Side-chain edits in an antibody Fv directed at 3-methylmercaptopropionyl-CoA ligase

The starting design was an antibody Fv whose heavy and light chains sat across a loop and the following helix of a bacterial 3-methylmercaptopropionyl-CoA ligase. The target sequence may represent just one domain of the enzyme.

Target sequence: MIISGGENVYSAEVELALLKHPDIAMAAVVGAPDEKWGERVTALIVPKQGAALTEGEIQSHCRELLAGYKVPKTVLFEAALPLTPSGKVQKGPLRERLRHQ

Starting design: VH: EVQLQESGPSLVKPSQTLSLTCSVTGDSITDWDWSWIRKFPGNKLEYMGYIDSDGTTGYHPSLKSRISITRDTSKNQHYLQLSSVTTEDTATYYCANGPFYYWGEGTLVTVSA VL: DIVLTQSPATLSVTPGDSVSLSCRASQSSGLYFHWYQQKSHESPRLLIKYISESVSGIPSRFSGSGSGTDFTLSINSVETEDFGMYFCQQQGKGLYTFGGGTKLEIK

Predicted complex (target, then binder):
């Protein structure tokens, strides 16, 4: 659970919405430290090969499916996400990286 | 900052079960996957297995009949058990949080009659 | 299971030399390939992630390259602190796998 601007945001709900986009191969949603919001809802996206995605497109997609406060305020594009050996996204490494931004 | 420390016996007799503890500070063990790795005399590393953030385990095929990795989230610890040890299990044992940043200091376990 | 074969087993160099360490995988796992260093009396540390990505706190003289099943760790102008063991590691299907290691030692 991410608390952003006093609102509860469940990463699994946002991730499910993101994965409905046909050009997204993998998605993870974490809270990043933010002076204004406490936590900023942040999406990390691996596009499908050959796809050209923008932050605005991802945010617009999420606005069609989610309440506004759940829409990622930041979208980062990645070549790969850290996975467990069973193929699950590891959020620890992602949170650790974002603590240093 | 995540920190890891292995603990357990330094000497185990053949046919006994080796039991080690990894104590984690600085983050919850449910935020990461956790692995056990051992380094044999001669500097060879063997990945032994993992327990992930939701408690799913996976083990090296050569150890699958003898190994168990478990956790206690209330103590922020995870554990290695290796049964029926032989002198070939003599190694330095490490816990680690997967491929990125954090390894324990390692603990030497000698299997000897 | 994936097998990682590192060569050479031992590499003797003088500080200031530039070197390359090889790792070959029996199967590709895409980008999930990493390099570790282990100095005497220390735990391993991550040097290079995802084939070629830098890691915070690691000197820029370390670089990684490769694709598919053939990977290289390069050390440009070896320093005395660099001597020790180097391991490749790949996240295979269902498990992590380490290579046999290369020992970098002073000539």
């Amino acid at each position: 659970m991410i608390i952003s601007g006093g609102e509860n945001v469940y990463s699994a709900e946002v991730e499910l919405a993101l994965l409905k986009h046909p050009d997204i191969a993998m998605a993870a949603v974490v809270g990043a430290p933010d002076e204004k919001w406490g936590e900023r809802v942040t999406a990390l996206i691996v596009p499908k090969q050959g796809a050209a995605l923008t932050e605005g497109e991802i945010q617009s997609h999420c606005r069609e499916l989610l309440a506004g406060y759940k829409v990622p305020k930041t979208v980062l594009f990645e070549a790969a996400l850290p996975l467990t050996p069973s193929g699950k996204v590891q959020k620890g490494p992602l949170r650790e990286r974002l603590r240093h931004q | 900052e995540v920190q890891l420390q292995e603990s357990g016996p330094s000497l185990v007799k053949p046919s006994q079960t080796l039991s080690l503890t990894c104590s984690v500070t600085g983050d919850s063990i449910t935020d990461w996957d956790w692995s056990w790795i051992r380094k044999f005399p001669g500097n060879k590393l063997e990945y032994m297995g993992y327990i992930d953030s939701d408690g799913t385990t996976g083990y090296h095929p050569s150890l699958k009949s003898r190994i168990s990795i478990t956790r206690d989230t209330s103590k922020n610890q995870h554990y290695l058990q290796l049964s029926s040890v032989t002198t070939e299990d003599t190694a330095t044992y490490y816990c680690a949080n997967g491929p990125f940043y954090y390894w324990g200091e390692g603990t030497l376990v000698t299997v000897s009659a | 299971d994936i097998v990682l074969t590192q060569s050479p087993a031992t590499l003797s160099v003088t500080p200031g030399d530039s070197v390359s360490l090889s790792c070959r995988a029996s199967q590709s796992s895409g980008l999930y390939f990493h390099w570790y260093q282990q100095k005497s009396h220390e735990s391993p540390r991550l040097l290079i992630k995802y084939i070629s990505e830098s890691v915070s706190g690691i000197p820029s003289r370390f670089s990684g390259s490769g694709s598919g099943t053939d990977f290289t760790l390069s050390i440009n102008s070896v320093e005395t602190e660099d001597f020790g063991m180097y391991f490749c590691q790949q996240q295979g299907k269902g498990l992590y796998t380490f290579g046999g290691g290369t020992k970098l030692e002073i000539k």

All structures and binding effects described here were computed, and none was measured. Residues are numbered sequentially along each chain, without an antibody numbering scheme, and binder residues are labelled heavy or light.

The light chain covered the largely nonpolar beginning of the target loop, with light L31, Y32 and Y50 gathered around target A80. Farther along, light Y96 and heavy Y50 lay against target P85, and light Y96 also hydrogen-bonded to target Q90. Heavy D52 and D54 formed salt bridges with target K88. On the helix, heavy W32 rested against target G92, P93 and E96, while heavy D31 and D27 paired with target R95 and R99, respectively. Each mutant was made from the best design so far, called the incumbent, and compared with it.

1. The first mutant modeled was heavy D54→Q/Y102→G, and it appeared to impair binding. Heavy D54 had paired with target K88, and heavy Y102 had lain against target E96 and hydrogen-bonded to it. Glutamine carries no charge and glycine has no side chain, so either edit could have been responsible. The mutant could not be placed reliably on the target, and the starting design remained the incumbent.

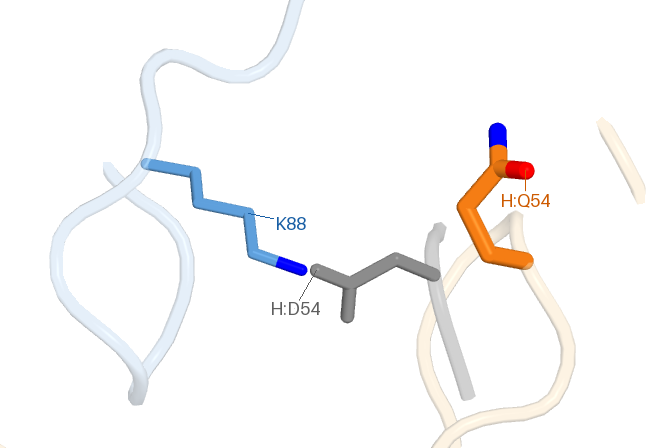
Heavy D54→Q is shown near target K88, with the old side chain in gray, the new one in orange and the target residue in blue. These views use one predicted model apiece and draw its polar contacts as dashes; the text follows the consensus of the predictions, so the two can differ.

2. The binder was altered by heavy D54→N/light Y96→F, and its predicted grip was loosened. Asparagine kept the size of aspartate without the charge that attracted target K88. Phenylalanine kept the ring that had covered target P85 without the hydroxyl for bonding to target Q90. The result suggested that shape alone was insufficient at one or both sites, although no dependable bound structure emerged to show which.

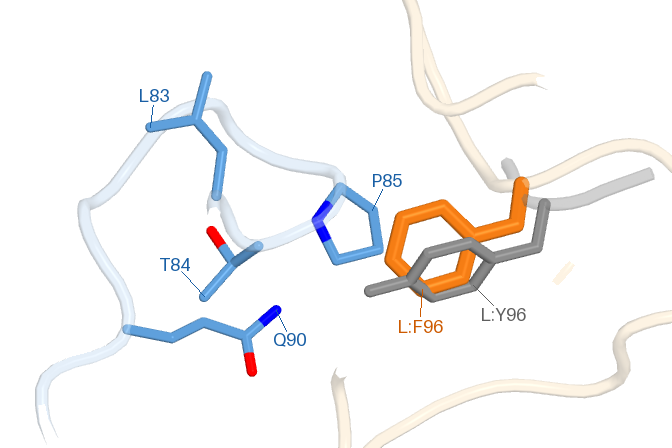
Light Y96→F is shown with target L83, T84, P85 and Q90.

3. The heavy D54→W/T56→A change was predicted to hurt binding badly. Both original residues had engaged target K88, the aspartate through a salt bridge and the threonine through a hydrogen bond. Neither a bulky indole nor a methyl group offers an oxygen to a lysine, which plausibly explained the loss. How this mutant sat on the target was uncertain.

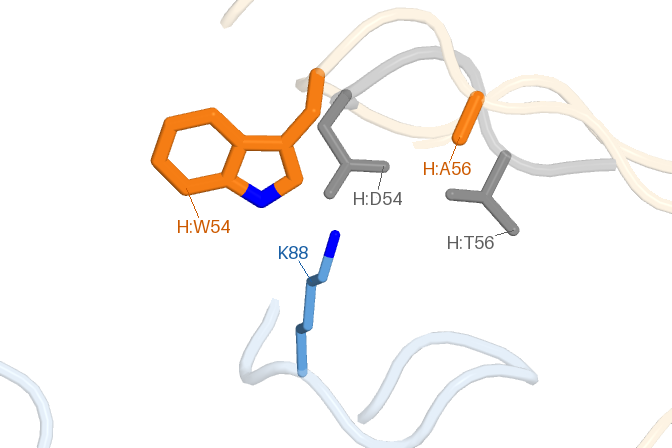
Heavy D54→W/T56→A is shown with target K88.

4. Heavy F100→L was modeled next, and it appeared to enhance binding greatly. Neither residue kept a steady contact with the target from this position in CDR-H3, but the interface shifted elsewhere. Heavy Y50 gained a hydrogen bond to target S86, and heavy P99 settled against target Q90. Heavy D31 exchanged its backbone bond with target G92 and its salt bridge with target R95 for a backbone hydrogen bond to that arginine, while heavy T56 released target K88. The smaller side chain may have let the binding loops seat more comfortably. This mutant became the incumbent.

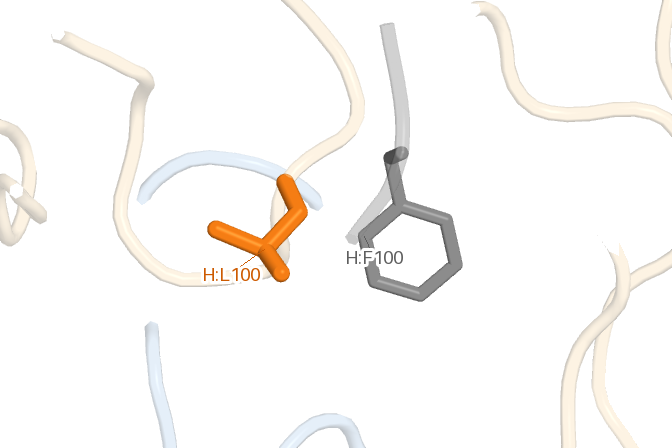
Heavy F100→L is shown with the old binder laid onto the new pose and no target residue close enough to draw.

5. With light V55→A, the binder's computed grip was greatly loosened. This CDR-L2 position had no lasting contact with the target before or after the edit. Nevertheless, heavy D31 and Y50 lost their hydrogen bonds to target R95 and S86, and heavy Y47 came away from target P85. The valine may have supported the Fv's own structure, but the contacts did not explain how the effect reached the heavy chain.

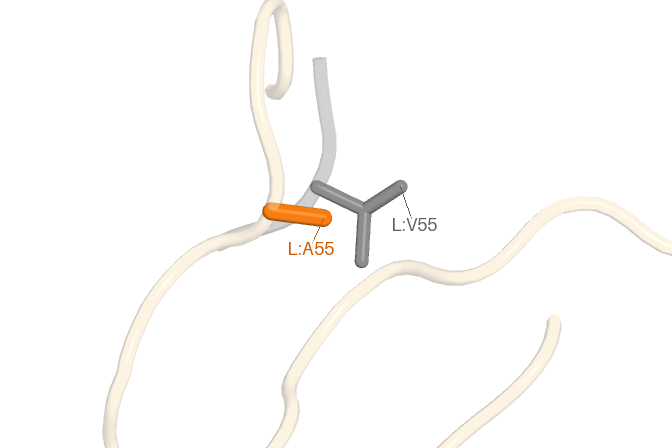
Light V55→A is shown with no target residue near enough to appear.

6. The light Y96→H edit severely hurt predicted binding. In the incumbent, this tyrosine lay against target P85 and hydrogen-bonded to target Q90 and the backbone of target L83. Histidine is also aromatic and polar, but it is shorter and probably could not span the same partners. The calculation gave no trustworthy placement for the mutant.

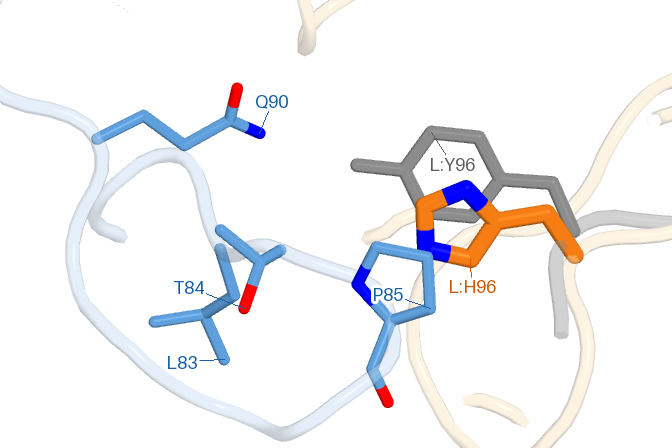
Light Y96→H is laid onto the earlier design's pose beside target L83, T84, P85 and Q90.

7. When heavy P99→H was modeled, it appeared to impair binding greatly. The proline had rested against target Q90 and P93. Histidine still touched target P93, reached target P82 and made a backbone hydrogen bond to target Q90. Elsewhere, however, heavy Y47, Y50 and Y101 lost their respective contacts with target P85, S86 and P93. Accommodating the larger ring may have cost more than its new contacts repaid.

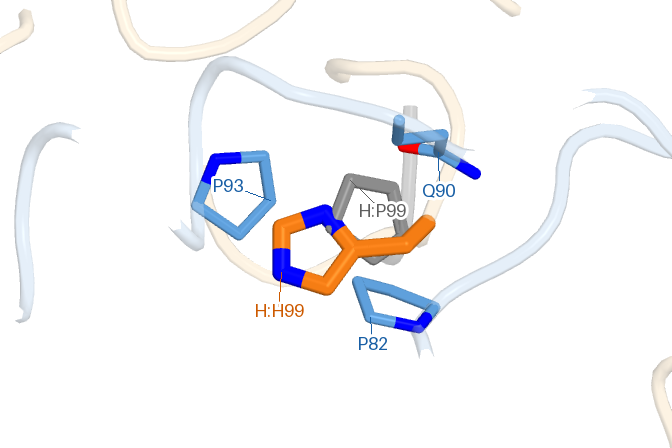
Heavy P99→H is shown with target P82, Q90 and P93.

8. The binder was altered by heavy W32→I/Y101→Q, and its modeled hold became much weaker. The tryptophan had covered target G92, P93 and E96, and the tyrosine had also leaned on target P93. Glycine and proline present a surface well suited to flat rings, so removing both aromatic side chains probably left the start of the helix poorly covered. No reliable complex was obtained, and the effects of the edits could not be separated.

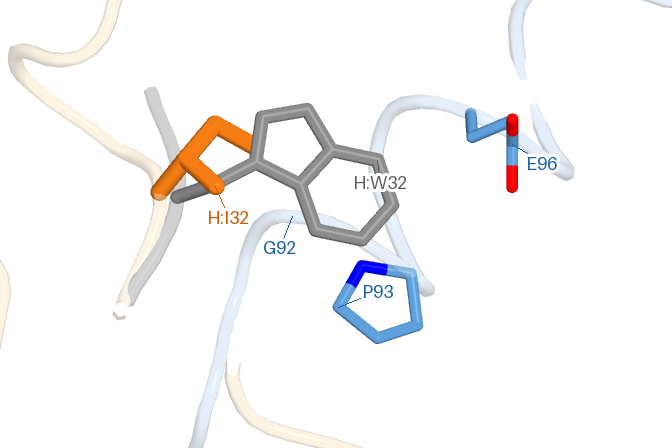
Heavy W32→I is laid onto the earlier design's pose beside target G92, P93 and E96.

9. The light G94→D change was computed to hurt binding substantially. The glycine had only grazed target P85, and the mutant's position was unresolved, so contacts offered little explanation. Glycine fits tight spaces and unusual backbone angles, and this part of CDR-L3 may have needed either property.

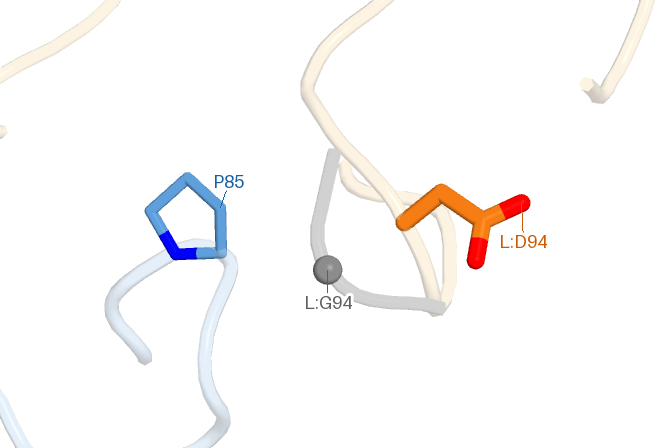
Light G94→D is shown with target P85.

10. The next mutant modeled, light G92→A/Y96→G, appeared to impair binding severely. Light G92 had made only glancing contact with target P85, whereas light Y96 had engaged target L83, P85 and Q90. Loss of the tyrosine was a likely cause, given mutant 6. The added methyl group could also have contributed, and there was no credible bound arrangement to inspect.

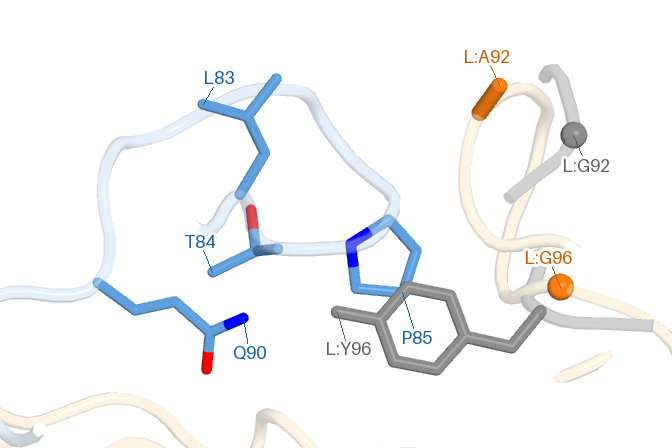
Light G92→A/Y96→G is laid onto the earlier design's pose beside target L83, T84, P85 and Q90.

11. With heavy D54→Y, the predicted grip was loosened sharply. The edit replaced the carboxylate paired with target K88 by a large neutral ring, and the binder no longer had a well-defined placement. Earlier edits at this position had all come with a partner, so this mutant isolated the site's importance. Every replacement had removed the charge, and the mutants with aromatic replacements fared worst, suggesting that bulk added a further penalty.

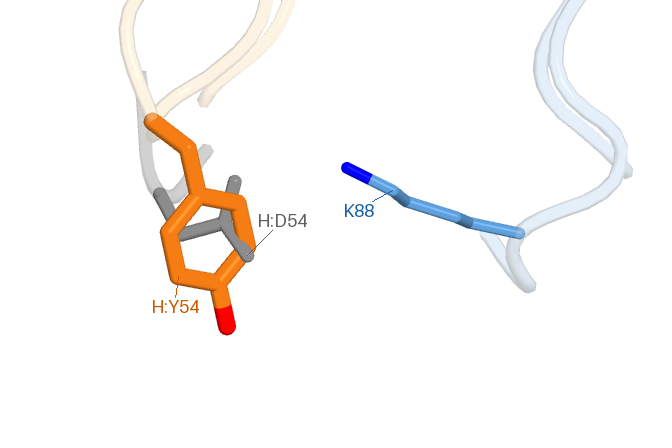
Heavy D54→Y is shown with target K88.

12. The heavy D27→E/D33→T change was predicted to hurt binding greatly. Heavy E27 kept the salt bridge to target R99, but its longer side chain brought a negative charge close to target E96. Heavy T33 lay against target T84, whereas the aspartate had touched target Q90. Light L95 gained contact with target P85, but heavy D31, heavy Y50 and light Q91 lost hydrogen bonds to the target. Charge repulsion was a plausible contributor, although neither edit was tested alone.

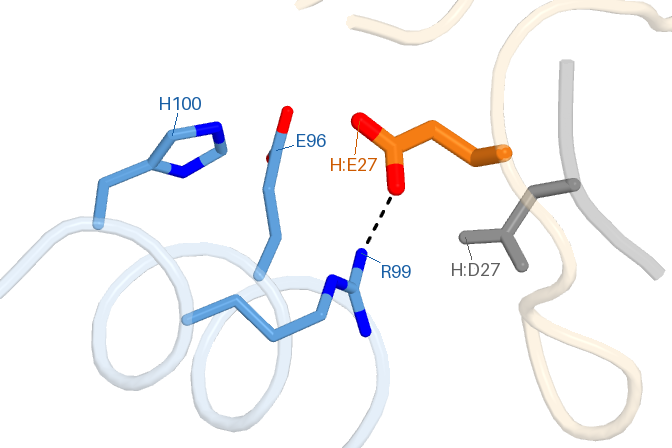
Heavy D27→E is shown with target E96, R99 and H100.

13. Modeled on its own, heavy W32→Y appeared to impair binding greatly. Tyrosine preserved an aromatic ring where tryptophan had covered target G92, P93 and E96, yet the mutant found no convincing seat. Together with mutant 8, this suggested that the helix called for the broad face of an indole, which a smaller side chain could not supply.

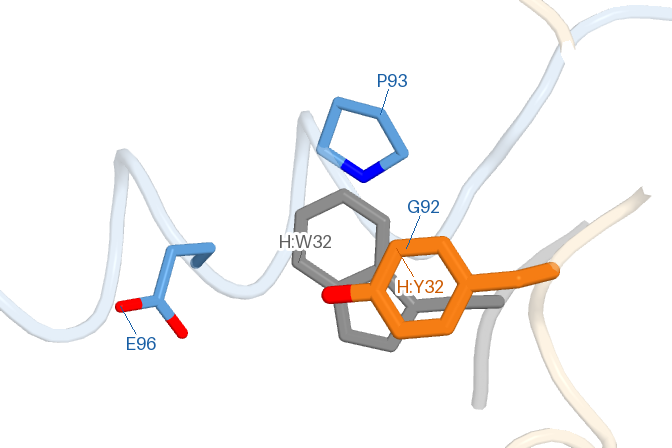
Heavy W32→Y is shown with target G92, P93 and E96.

14. The binder was altered by heavy S53→D, and its predicted grip was tightened. The serine had made no consistent contact with the target. The aspartate formed a salt bridge with target K88, joining heavy D52 and D54 while the other contacts stayed in place. A short acidic side chain apparently reinforced the negative patch around the lysine without crowding it. The mutant, which also carried heavy F100→L, became the incumbent.

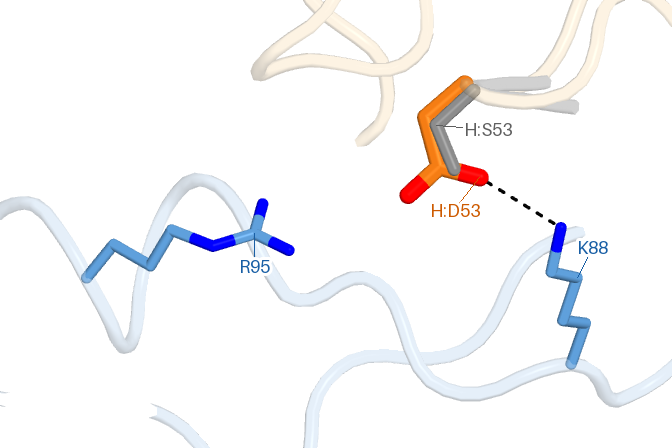
Heavy S53→D is shown with target K88 and R95.

15. The heavy P99→T/light Q91→S change helped predicted binding. Where proline had rested on target Q90 and P93, threonine lay against target P82 and made a backbone hydrogen bond to target Q90, as heavy G98 now did too. Light position 91 only brushed target L83 before and after. Heavy Y50 lost its bond to target S86, heavy Y101 left target P93, and light G94 lost its backbone bond with target P85. Histidine had made similar local contacts in mutant 7, so removing the proline was not enough. The smaller threonine, the light-chain serine or both may have allowed a better fit, and both edits passed into the new incumbent.

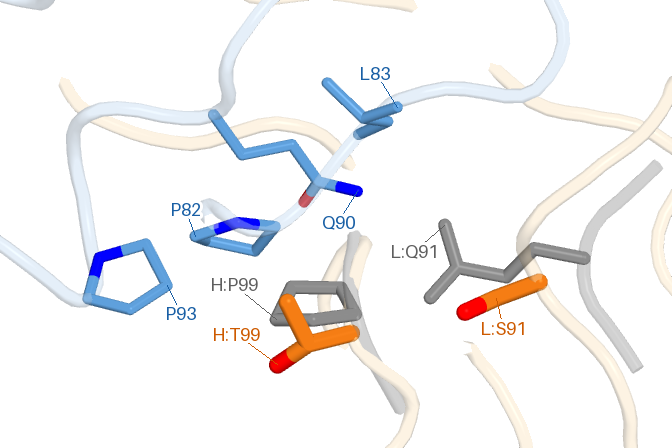
Heavy P99→T/light Q91→S is shown with target P82, L83, Q90 and P93.

16. The edit modeled next was heavy Y50→R, and it appeared to impair binding severely. The tyrosine still lay against target P85, an example of the favorable pairing of aromatic rings with proline. A flexible, positively charged arginine was probably a poor match for that nonpolar surface, though its actual placement could not be established.

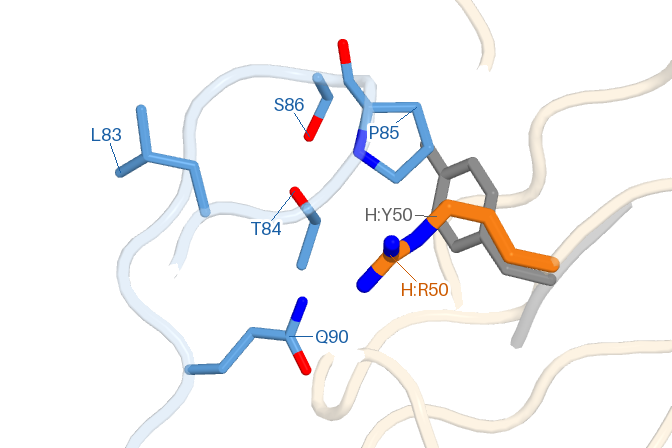
Heavy Y50→R is laid onto the earlier design's pose beside target L83, T84, P85, S86 and Q90.

17. With light Y96→Q, the binder's computed hold was greatly weakened. The tyrosine had covered target T84 and P85 while bonding to target Q90 and the backbone of target L83. Glutamine can form hydrogen bonds but lacks the ring, and the mutant had no clear binding orientation. Read alongside the phenylalanine, histidine and glycine mutants, this suggested that the site used tyrosine's ring, hydroxyl and reach together.

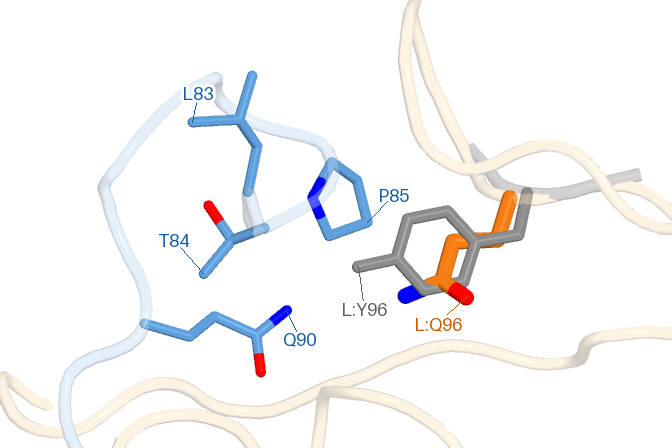
Light Y96→Q is laid onto the earlier design's pose beside target L83, T84, P85 and Q90.

18. The light S91→G edit was predicted to hurt binding badly. Serine had touched target L83 only lightly, and glycine kept no stable contact. So small a loss did not explain so large an effect. Glycine may instead have made CDR-L3, which also carried light Y96, too flexible.

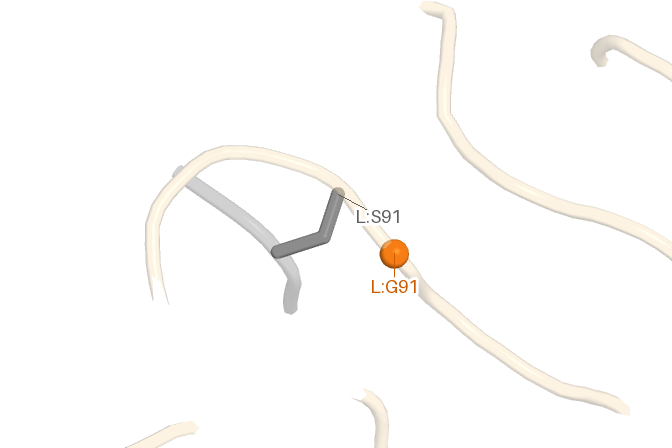
Light S91→G is shown with no target residue close enough to include.

The best design overall was mutant 15, which carried heavy S53→D/P99→T/F100→L and light Q91→S. It was predicted to bind far better than the starting design, and its interface was modeled with confidence.

Final design: VH: EVQLQESGPSLVKPSQTLSLTCSVTGDSITDWDWSWIRKFPGNKLEYMGYIDDDGTTGYHPSLKSRISITRDTSKNQHYLQLSSVTTEDTATYYCANGTLYYWGEGTLVTVSA VL: DIVLTQSPATLSVTPGDSVSLSCRASQSSGLYFHWYQQKSHESPRLLIKYISESVSGIPSRFSGSGSGTDFTLSINSVETEDFGMYFCQQSGKGLYTFGGGTKLEIK

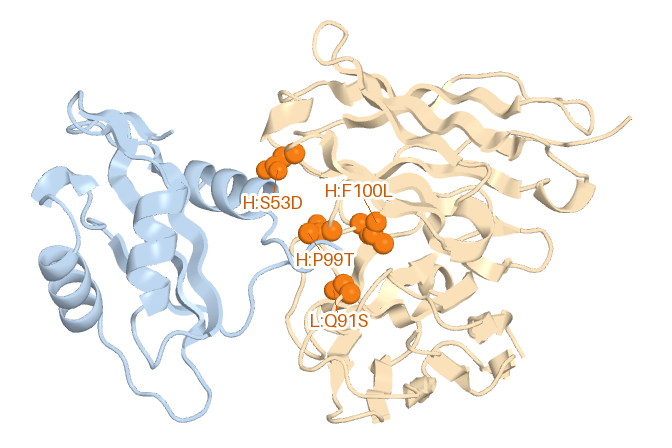
The whole final complex is shown with the target in pale blue, the binder in pale orange and the side chains that differ from the start as orange spheres.

The predictions favored a binder that met target K88 with short acidic side chains at heavy 52, 53 and 54, and met the target's prolines with aromatic rings. Tryptophan at heavy 32 suited the helix around target P93. Tyrosines at heavy 50 and light 96 suited target P85, with the latter also bonding to target L83 and Q90. Light L31, Y32 and Y50 covered the region around target A80, although their alternatives went untested. In the CDR3 loops, the models preferred leucine to phenylalanine at heavy 100, and favored threonine at heavy 99 in combination with serine at light 91.

The predictions argued against neutral or bulky replacements at heavy 54, smaller side chains at heavy 32 or light 96, arginine at heavy 50 and histidine at heavy 99. Less certainly, they disfavored extending an acid toward target E96. They also favored keeping light V55, light G94 and a side chain at light 91, positions where edits cost much predicted binding despite little or no direct contact with the target.